Designing a minibinder for an RNA 2',3'-cyclic phosphodiesterase

The target is the RNA 2',3'-cyclic phosphodiesterase of Lacisediminimonas, or possibly one domain of it. The binding site spans strands, loops and a helix, and mixes arginines with aromatic side chains. The binder is a helical protein of 80 residues. All structures and binding effects described here are computed, and none has been measured.

Target sequence: MPLNDKPPASVRLFFALWPSPPVRAALASLLPAVTGRRVKAEHLHITMVFLGQQQSDRIPELLAIARAVPFPAMPLVIDEIGYFRRNRIAWAGSQHPPPALLDVRRELVDALAQAGFEFDSSSAFKTHVTLARDAAPPPVSQFEPVIWELEGIALVSSHYGANGLVYTVLND

Starting binder sequence: QPKLSAEELMSELINIIEDFEDQVAIVYANVKDEEDKAEAKESVSKLLSRAVKEVQRLVEDNPDSEFLQEIALEILEELQ

Modelled complex:
């Protein structure tokens, strides 16, 4: 985590499930199965809550909220390739996401609202990893399911660095 | 803070738009009936307002960028 740089006054944030290196490699192995503008392997994740622009001085509070949400150890089985046809987005997801994950998301949204953060608190949530944009419908394919042992909620900033889009995990 | 290049600004605009489109896709993926459609329309309207504000904020933060002024108008039209 690049804690040695001063953050800008406002930063674009989201809460995510952030894959470990072995899980990231397994997810990245799915990228050849889709067409379009493929997401870079280093950017693969599941978004839990979109926060948009937030004041940097509130990041410690956001981190404290994430730490306070109970997060039981649970596996997430990535076993399907899906497609949002309206938006032309190909994604990887789970046919049976653990109900505890939906509870975690609900508690996170509730805690953020109680703390007065401005964000879209829509109840809409779908467990998915975006694989490609501007994609054609992906072909039917079989793949070995990716077992993703979930360990917690990451707070991630998105910003443009010297070499393009950068996601920075702000948790220690 | 160093000024962002045209490429960096375009990438920030794309980031805003892609986040908006992702959120809209999720909203519509959860529509099950007519009552859900009304809520989805309201949610999309709020998401659109936030995306518009983010583009406007990027423009305000980079007042010397002719590139951003031109592109922001096109993006705001497409979001509508």
């Amino acid at each position: 985590m690049p804690l040695n740089d001063k953050p800008p006054a406002s930063v674009r944030l989201f809460f995510a499930l952030w894959p470990s290196p072995p899980v990231r490699a397994a997810l990245a192995s799915l990228l050849p199965a889709v067409t379009g503008r493929r997401v870079k392997a280093e950017h693969l994740h599941i978004t839990m809550v979109f926060l948009g622009q937030q004041q940097s001085d509130r990041i410690p509070e956001l981190l404290a909220i994430a730490r306070a949400v109970p997060f039981p150890a649970m596996p997430l089985v990535i076993d399907e390739i899906g497609y949002f046809r309206r938006n032309r987005i190909a994604w990887a997801g789970s046919q049976h996401p653990p109900p505890a994950l939906l509870d975690v998301r609900r508690e996170l949204v509730d805690a953020l609202a109680q703390a007065g953060f401005e964000f879209d608190s829509s109840s809409a949530f779908k467990t998915h990893v975006t694989l490609a944009r501007d994609a054609a419908p992906p072909p039917v394919s079989q793949f070995e399911p990716v077992i993703w042992e979930l360990e917690g909620i990451a707070l991630v900033s998105s910003h443009y660095g010297a070499n393009g889009l950068v996601y920075t995990v702000l948790n220690d | 803070q160093p000024k962002l290049s045209a490429e960096e600004l375009m990438s920030e605009l794309i980031n805003i738009i892609e986040d908006f489109e992702d959120q809209v896709a999720i909203v519509y993926a959860n529509v099950k009936d007519e009552e859900d459609k009304a809520e989805a329309k309201e949610s999309v309207s709020k998401l659109l307002s936030r995306a518009v504000k983010e583009v406007q904020r990027l423009v305000e933060d980079n007042p010397d960028s002719e590139f951003l002024q031109e592109i922001a108008l096109e993006i705001l039209e497409e979001l509508q």

Mutations are always in the binder. Each mutant is built from and compared with the template, meaning the best design so far.

Binder L47, in helix 2, packs against target D120. What does L47Y do?

Prediction: The mutant comes out far behind, with no reliable binding pose. The tyrosine ring may be too bulky to fit beside this target loop.

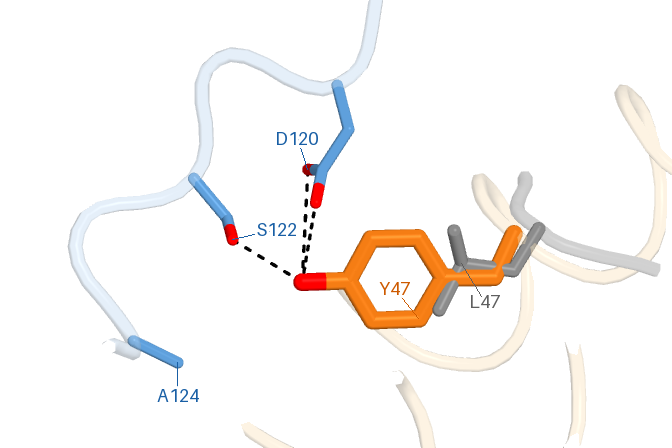
L47Y near target D120, S122 and A124, with the old side chain gray, the new one orange and target residues blue. Only one of the repeated predictions is pictured each time, with dashes for its possible hydrogen bonds; a bond that most other predictions lack is treated as absent in the text.

Binder N30, in helix 1, rests on target A124. How does N30L fare?

Prediction: It comes out level with the template. Leucine touches target F125 as well as A124, but the extra nonpolar contact brings no evident benefit.

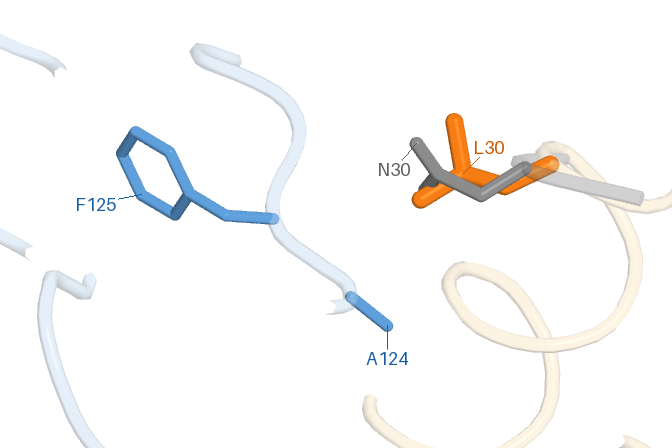
N30L with target A124 and F125.

Binder E18, in helix 1, forms salt bridges with target R37 and R133 and lies against R133. What happens with E18D?

Prediction: This mutant comes out far ahead and becomes the template. Aspartate keeps the same partners with a side chain one carbon shorter. Hydrogen bonds appear from binder S11 to target Y160, involving backbone, and from binder E21 to target N87, while binder R50 loses its salt bridge to target D120. The shorter, less flexible acid may let helix 1 settle more snugly.

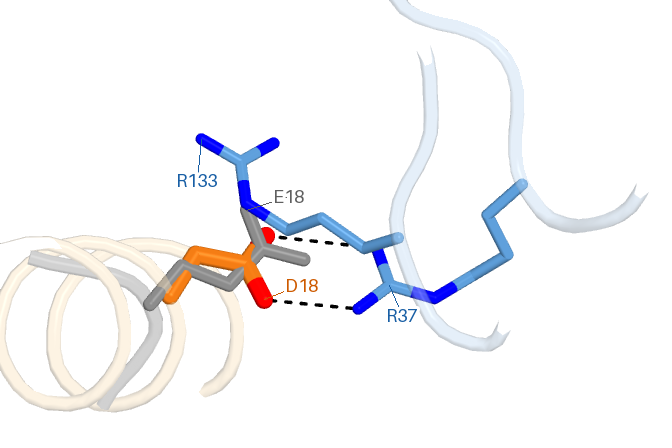
E18D with target R37 and R133.

Binder E21, in helix 1, has side-chain and backbone hydrogen bonds with target N87. What follows from E21K?

Prediction: The mutant falls behind. Only the backbone bond to N87 survives, and binder D22 and R50 lose contacts with target F50 and F119, respectively. Lysine cannot accept a hydrogen bond as glutamate does, and its positive charge may suit this arginine-rich site poorly.

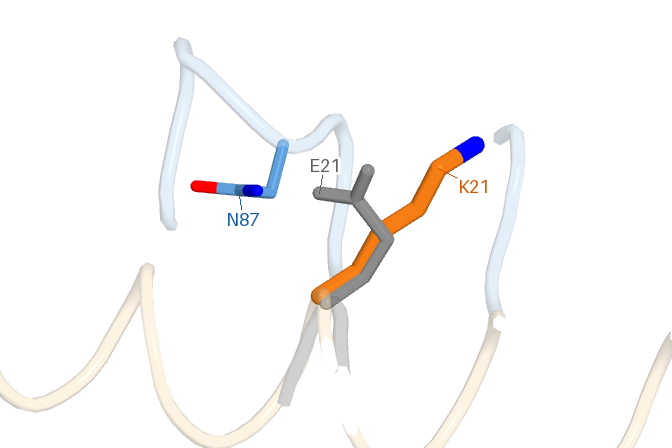
E21K with target N87.

Binder E54, in helix 2, makes a salt bridge with target R12. What is the effect of E54M?

Prediction: It lands far behind, and the model finds no convincing placement for the binder. Methionine has no charge to offer the arginine, which suggests that this salt bridge helps anchor helix 2.

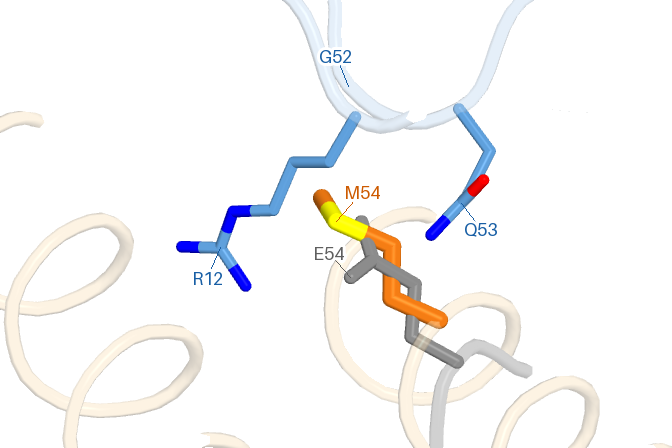
E54M near target R12, G52 and Q53.

Binder I26, in helix 1, nestles against target F84, A124, F125 and H128. How does I26D compare?

Prediction: The mutant comes out far behind. Aspartate still touches target F125 and hydrogen-bonds to the backbone of target K126, but leaves the other partners. Placing a charge in this largely nonpolar patch probably costs more than the bond repays.

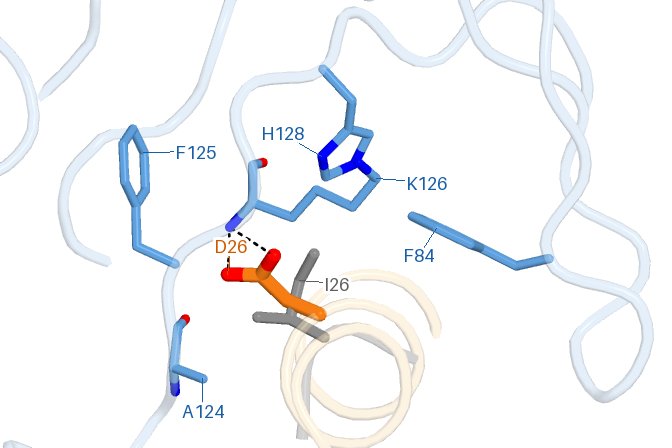
I26D with target F84, A124, F125, K126 and H128.

Binder D18 pairs with target R37 and R133, while binder R57, in helix 2, only grazes target Q53. What do D18E and R57M do together?

Prediction: The pair trails far behind. Glutamate keeps the salt bridges, and methionine has no lasting target contact. Binder E54 gains a bond to the backbone of target Q53, but the bonds that arrived with E18D vanish, as does packing between binder I26 and target F84. Undoing E18D is the likely cause, though R57M may contribute.

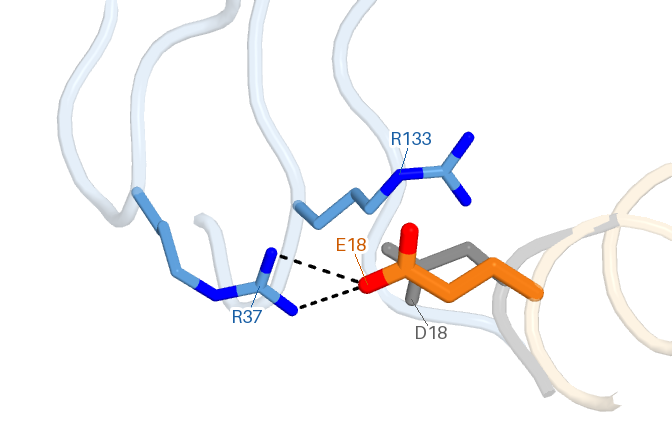
D18E with target R37 and R133.

Binder S5 sits in a loop with no steady target contact. What if S5T accompanies D18E, at the position that pairs with target R37 and R133?

Prediction: This mutant also ends far behind. Threonine stays off the target and the salt bridges persist, but binder S11 loses its bond to target Y160, and binder I26 slips off target F84. Every comparison at position 18 favors aspartate, suggesting that length matters along with charge.

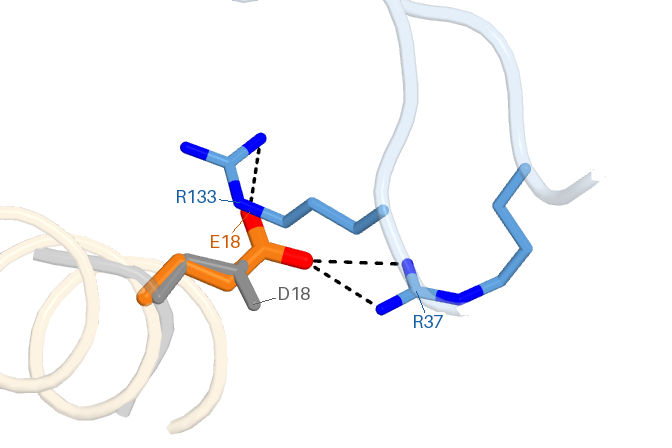
D18E with target R37 and R133.

In helix 1, binder E12 lies against target Y160, and binder D19 packs on target R12 and F50, with a salt bridge to that arginine. How does E12Y with D19E fare?

Prediction: It comes out behind. Tyrosine touches target R12 and Y160, while glutamate keeps the salt bridge and the F50 contact. Binder N15 switches its hydrogen bond from target S158 to R12, and binder D22 leaves target F50. The larger side chains may crowd the arginine, but neither can be singled out.

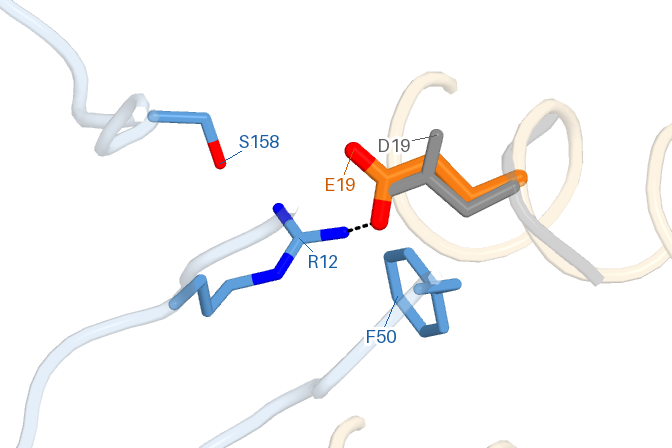
D19E with target R12, F50 and S158.

Binder L4, in a loop, has no steady target contact, while binder S11, in helix 1, packs on target Y160 and shares a backbone hydrogen bond with it. What comes of L4K with S11G?

Prediction: The mutant comes out ahead, and both mutations enter the template. Lysine makes no steady contact, glycine only brushes Y160, and binder D19 stops packing on target R12. However, binder E8 now meets target G161 and bonds to the backbone of target A162, and binder E12 bonds to the backbone of Y160. Removing the serine side chain may let this target loop approach, although the two mutations are not tested separately.

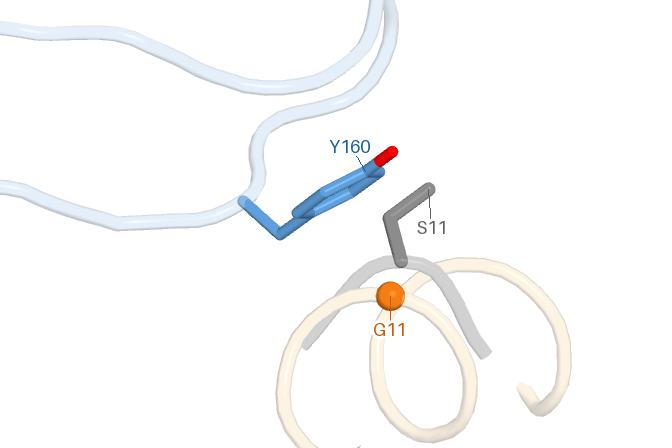
S11G with target Y160.

Binder S43, in helix 2, skims target S122, and binder F67, in helix 3, makes no steady target contact. What about S43K with F67E?

Prediction: The result is a tie. Lysine packs against S122, glutamate stays off the target, and binder K4 gains a bond to the backbone of target Y160. Both mutated positions seem peripheral to binding.

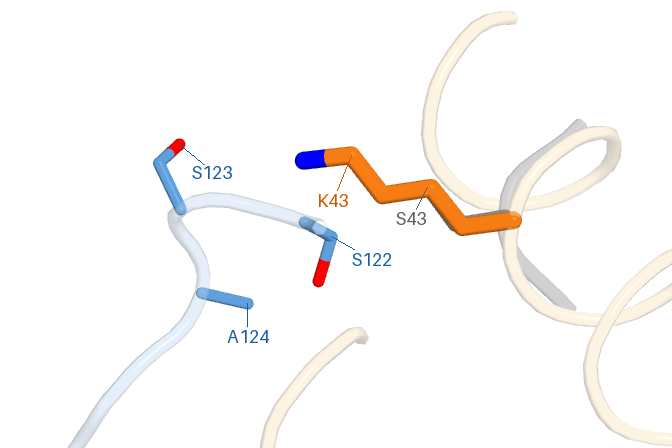
S43K near target S122, S123 and A124.

Binder N15, in helix 1, hydrogen-bonds to target S158, and binder L47 rests on target D120. How does N15H with L47I compare?

Prediction: It comes out even. Histidine bonds to target R12 and S158 and packs against them and L165. Isoleucine keeps the D120 contact, and binder S43 gains a bond to that residue. Unlike tyrosine, isoleucine matches leucine in size, which may be why it is tolerated.

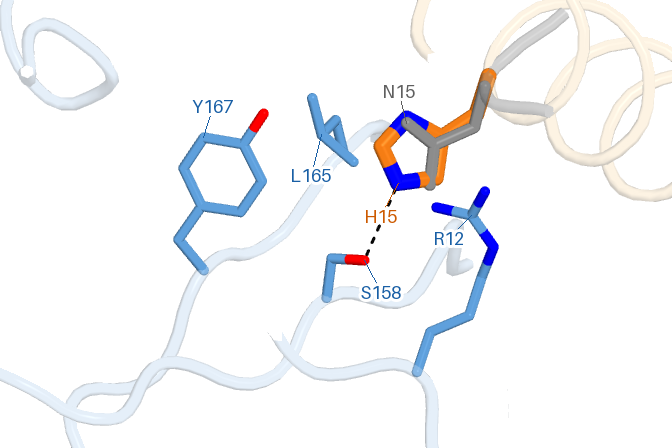
N15H near target R12, S158, L165 and Y167.

Binder E12 packs on target H159 and Y160 and bonds to the Y160 backbone, while binder V24, also in helix 1, hardly reaches target N87. What do E12R and V24M do?

Prediction: Together they come out behind. Arginine retains only the packing on Y160, and methionine remains at the fringe of N87. Losing the glutamate's contacts is a plausible cause, though V24M cannot be excluded.

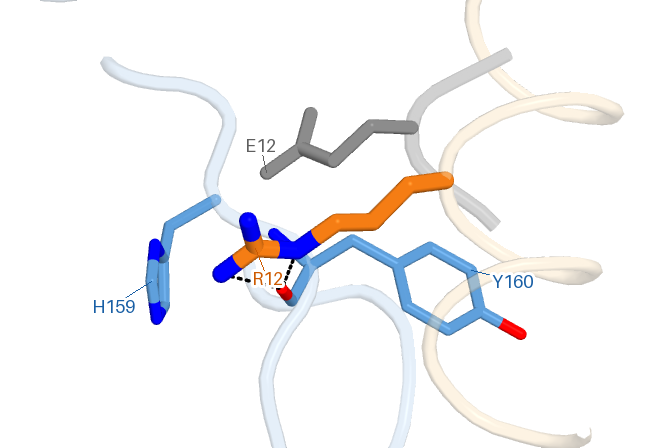
E12R with target H159 and Y160.

Binder N30 still rests on target A124. What does N30L do in the current template?

Prediction: Once more it draws level. Leucine adds target F125, and binder R57 bonds to target S10, but binder I26 loses target F84. These changes may offset one another.

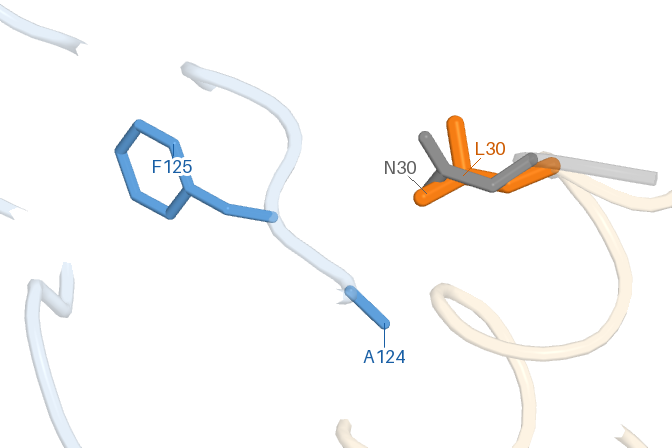
N30L with target A124 and F125.

Binder N15 has its hydrogen bond to target S158. What does N15H do alone?

Prediction: It is neither ahead nor behind. Histidine bonds to target R12 and S158 and packs on S158 and L165. Binder R50 and R57 gain contacts with target D120 and Q53, respectively, while binder E12 loses its bond to target Y160. Either polar side chain appears adequate.

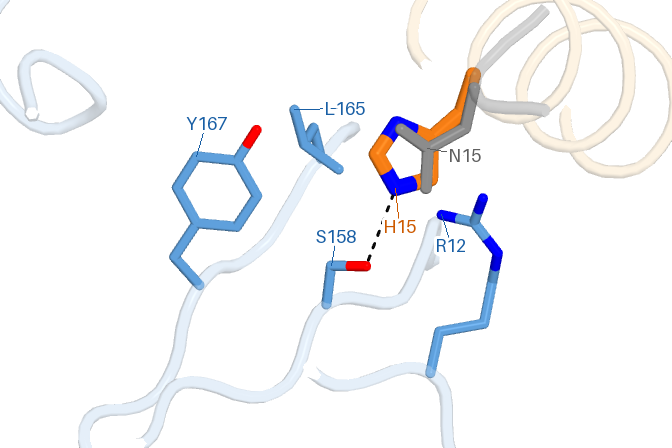
N15H near target R12, S158, L165 and Y167.

Binder D19 forms a salt bridge with target R12 and touches target F50. What is the effect of D19Q?

Prediction: The mutant keeps pace with the template. Glutamine hydrogen-bonds to the arginine and stays on F50, while binder I26 trades target F84 for F50. A neutral polar group seems sufficient here, perhaps because binder E54 also pairs with target R12.

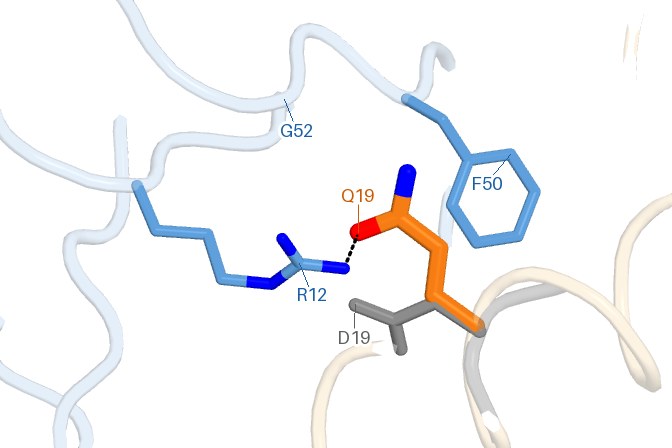
D19Q near target R12, F50 and G52.

Binder D19 contacts target R12 and F50, and binder I26 contacts target F84, A124, F125 and H128. How does D19Q with I26V fare?

Prediction: It comes out about even. Glutamine behaves as before, valine keeps only A124 and F125, and binder E21 loses its backbone bond to target N87. Set beside I26D, this suggests that nonpolar character matters more at position 26 than exact size.

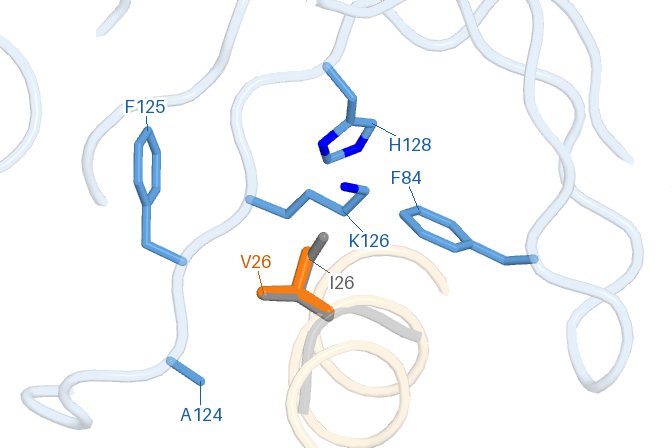
I26V near target F84, A124, F125, K126 and H128.

The best design carries L4K, S11G and E18D. It comes out far ahead of the start in the prediction, with a confidently modelled interface.

Final binder sequence: QPKKSAEELMGELINIIDDFEDQVAIVYANVKDEEDKAEAKESVSKLLSRAVKEVQRLVEDNPDSEFLQEIALEILEELQ

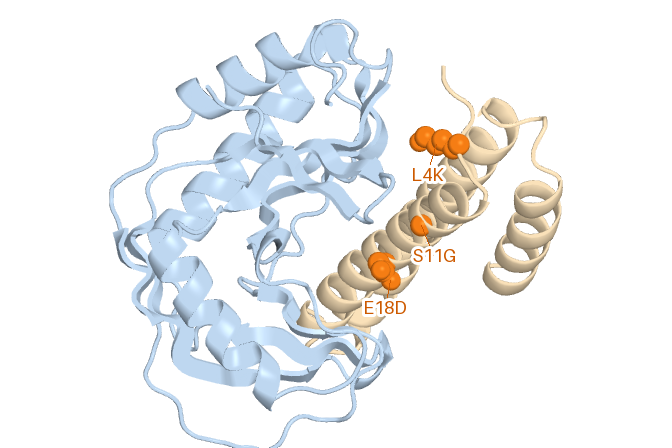
The whole final complex, with the target pale blue, the binder pale orange and side chains that differ from the start as orange spheres.

The predictions favor a binder that meets this target's arginines with well-placed acids: a short aspartate at 18 for target R37 and R133, supported by binder D22, and glutamate at 54 for target R12. They favor a nonpolar residue at 26, isoleucine or valine, against target A124 and F125, and leucine or isoleucine at 47 beside target D120. Glutamate suits position 21, facing target N87. Glycine at 11, tested only with lysine at 4, accompanies binder E8 and E12 bonding to the target loop from Y160 to A162.

There is latitude for asparagine or histidine at 15, aspartate or glutamine at 19, and asparagine or leucine at 30, where added contacts bring no predicted gain. The predictions argue against glutamate at 18, lysine at 21, aspartate at 26, tyrosine at 47 and methionine at 54, and more tentatively against replacing binder E12.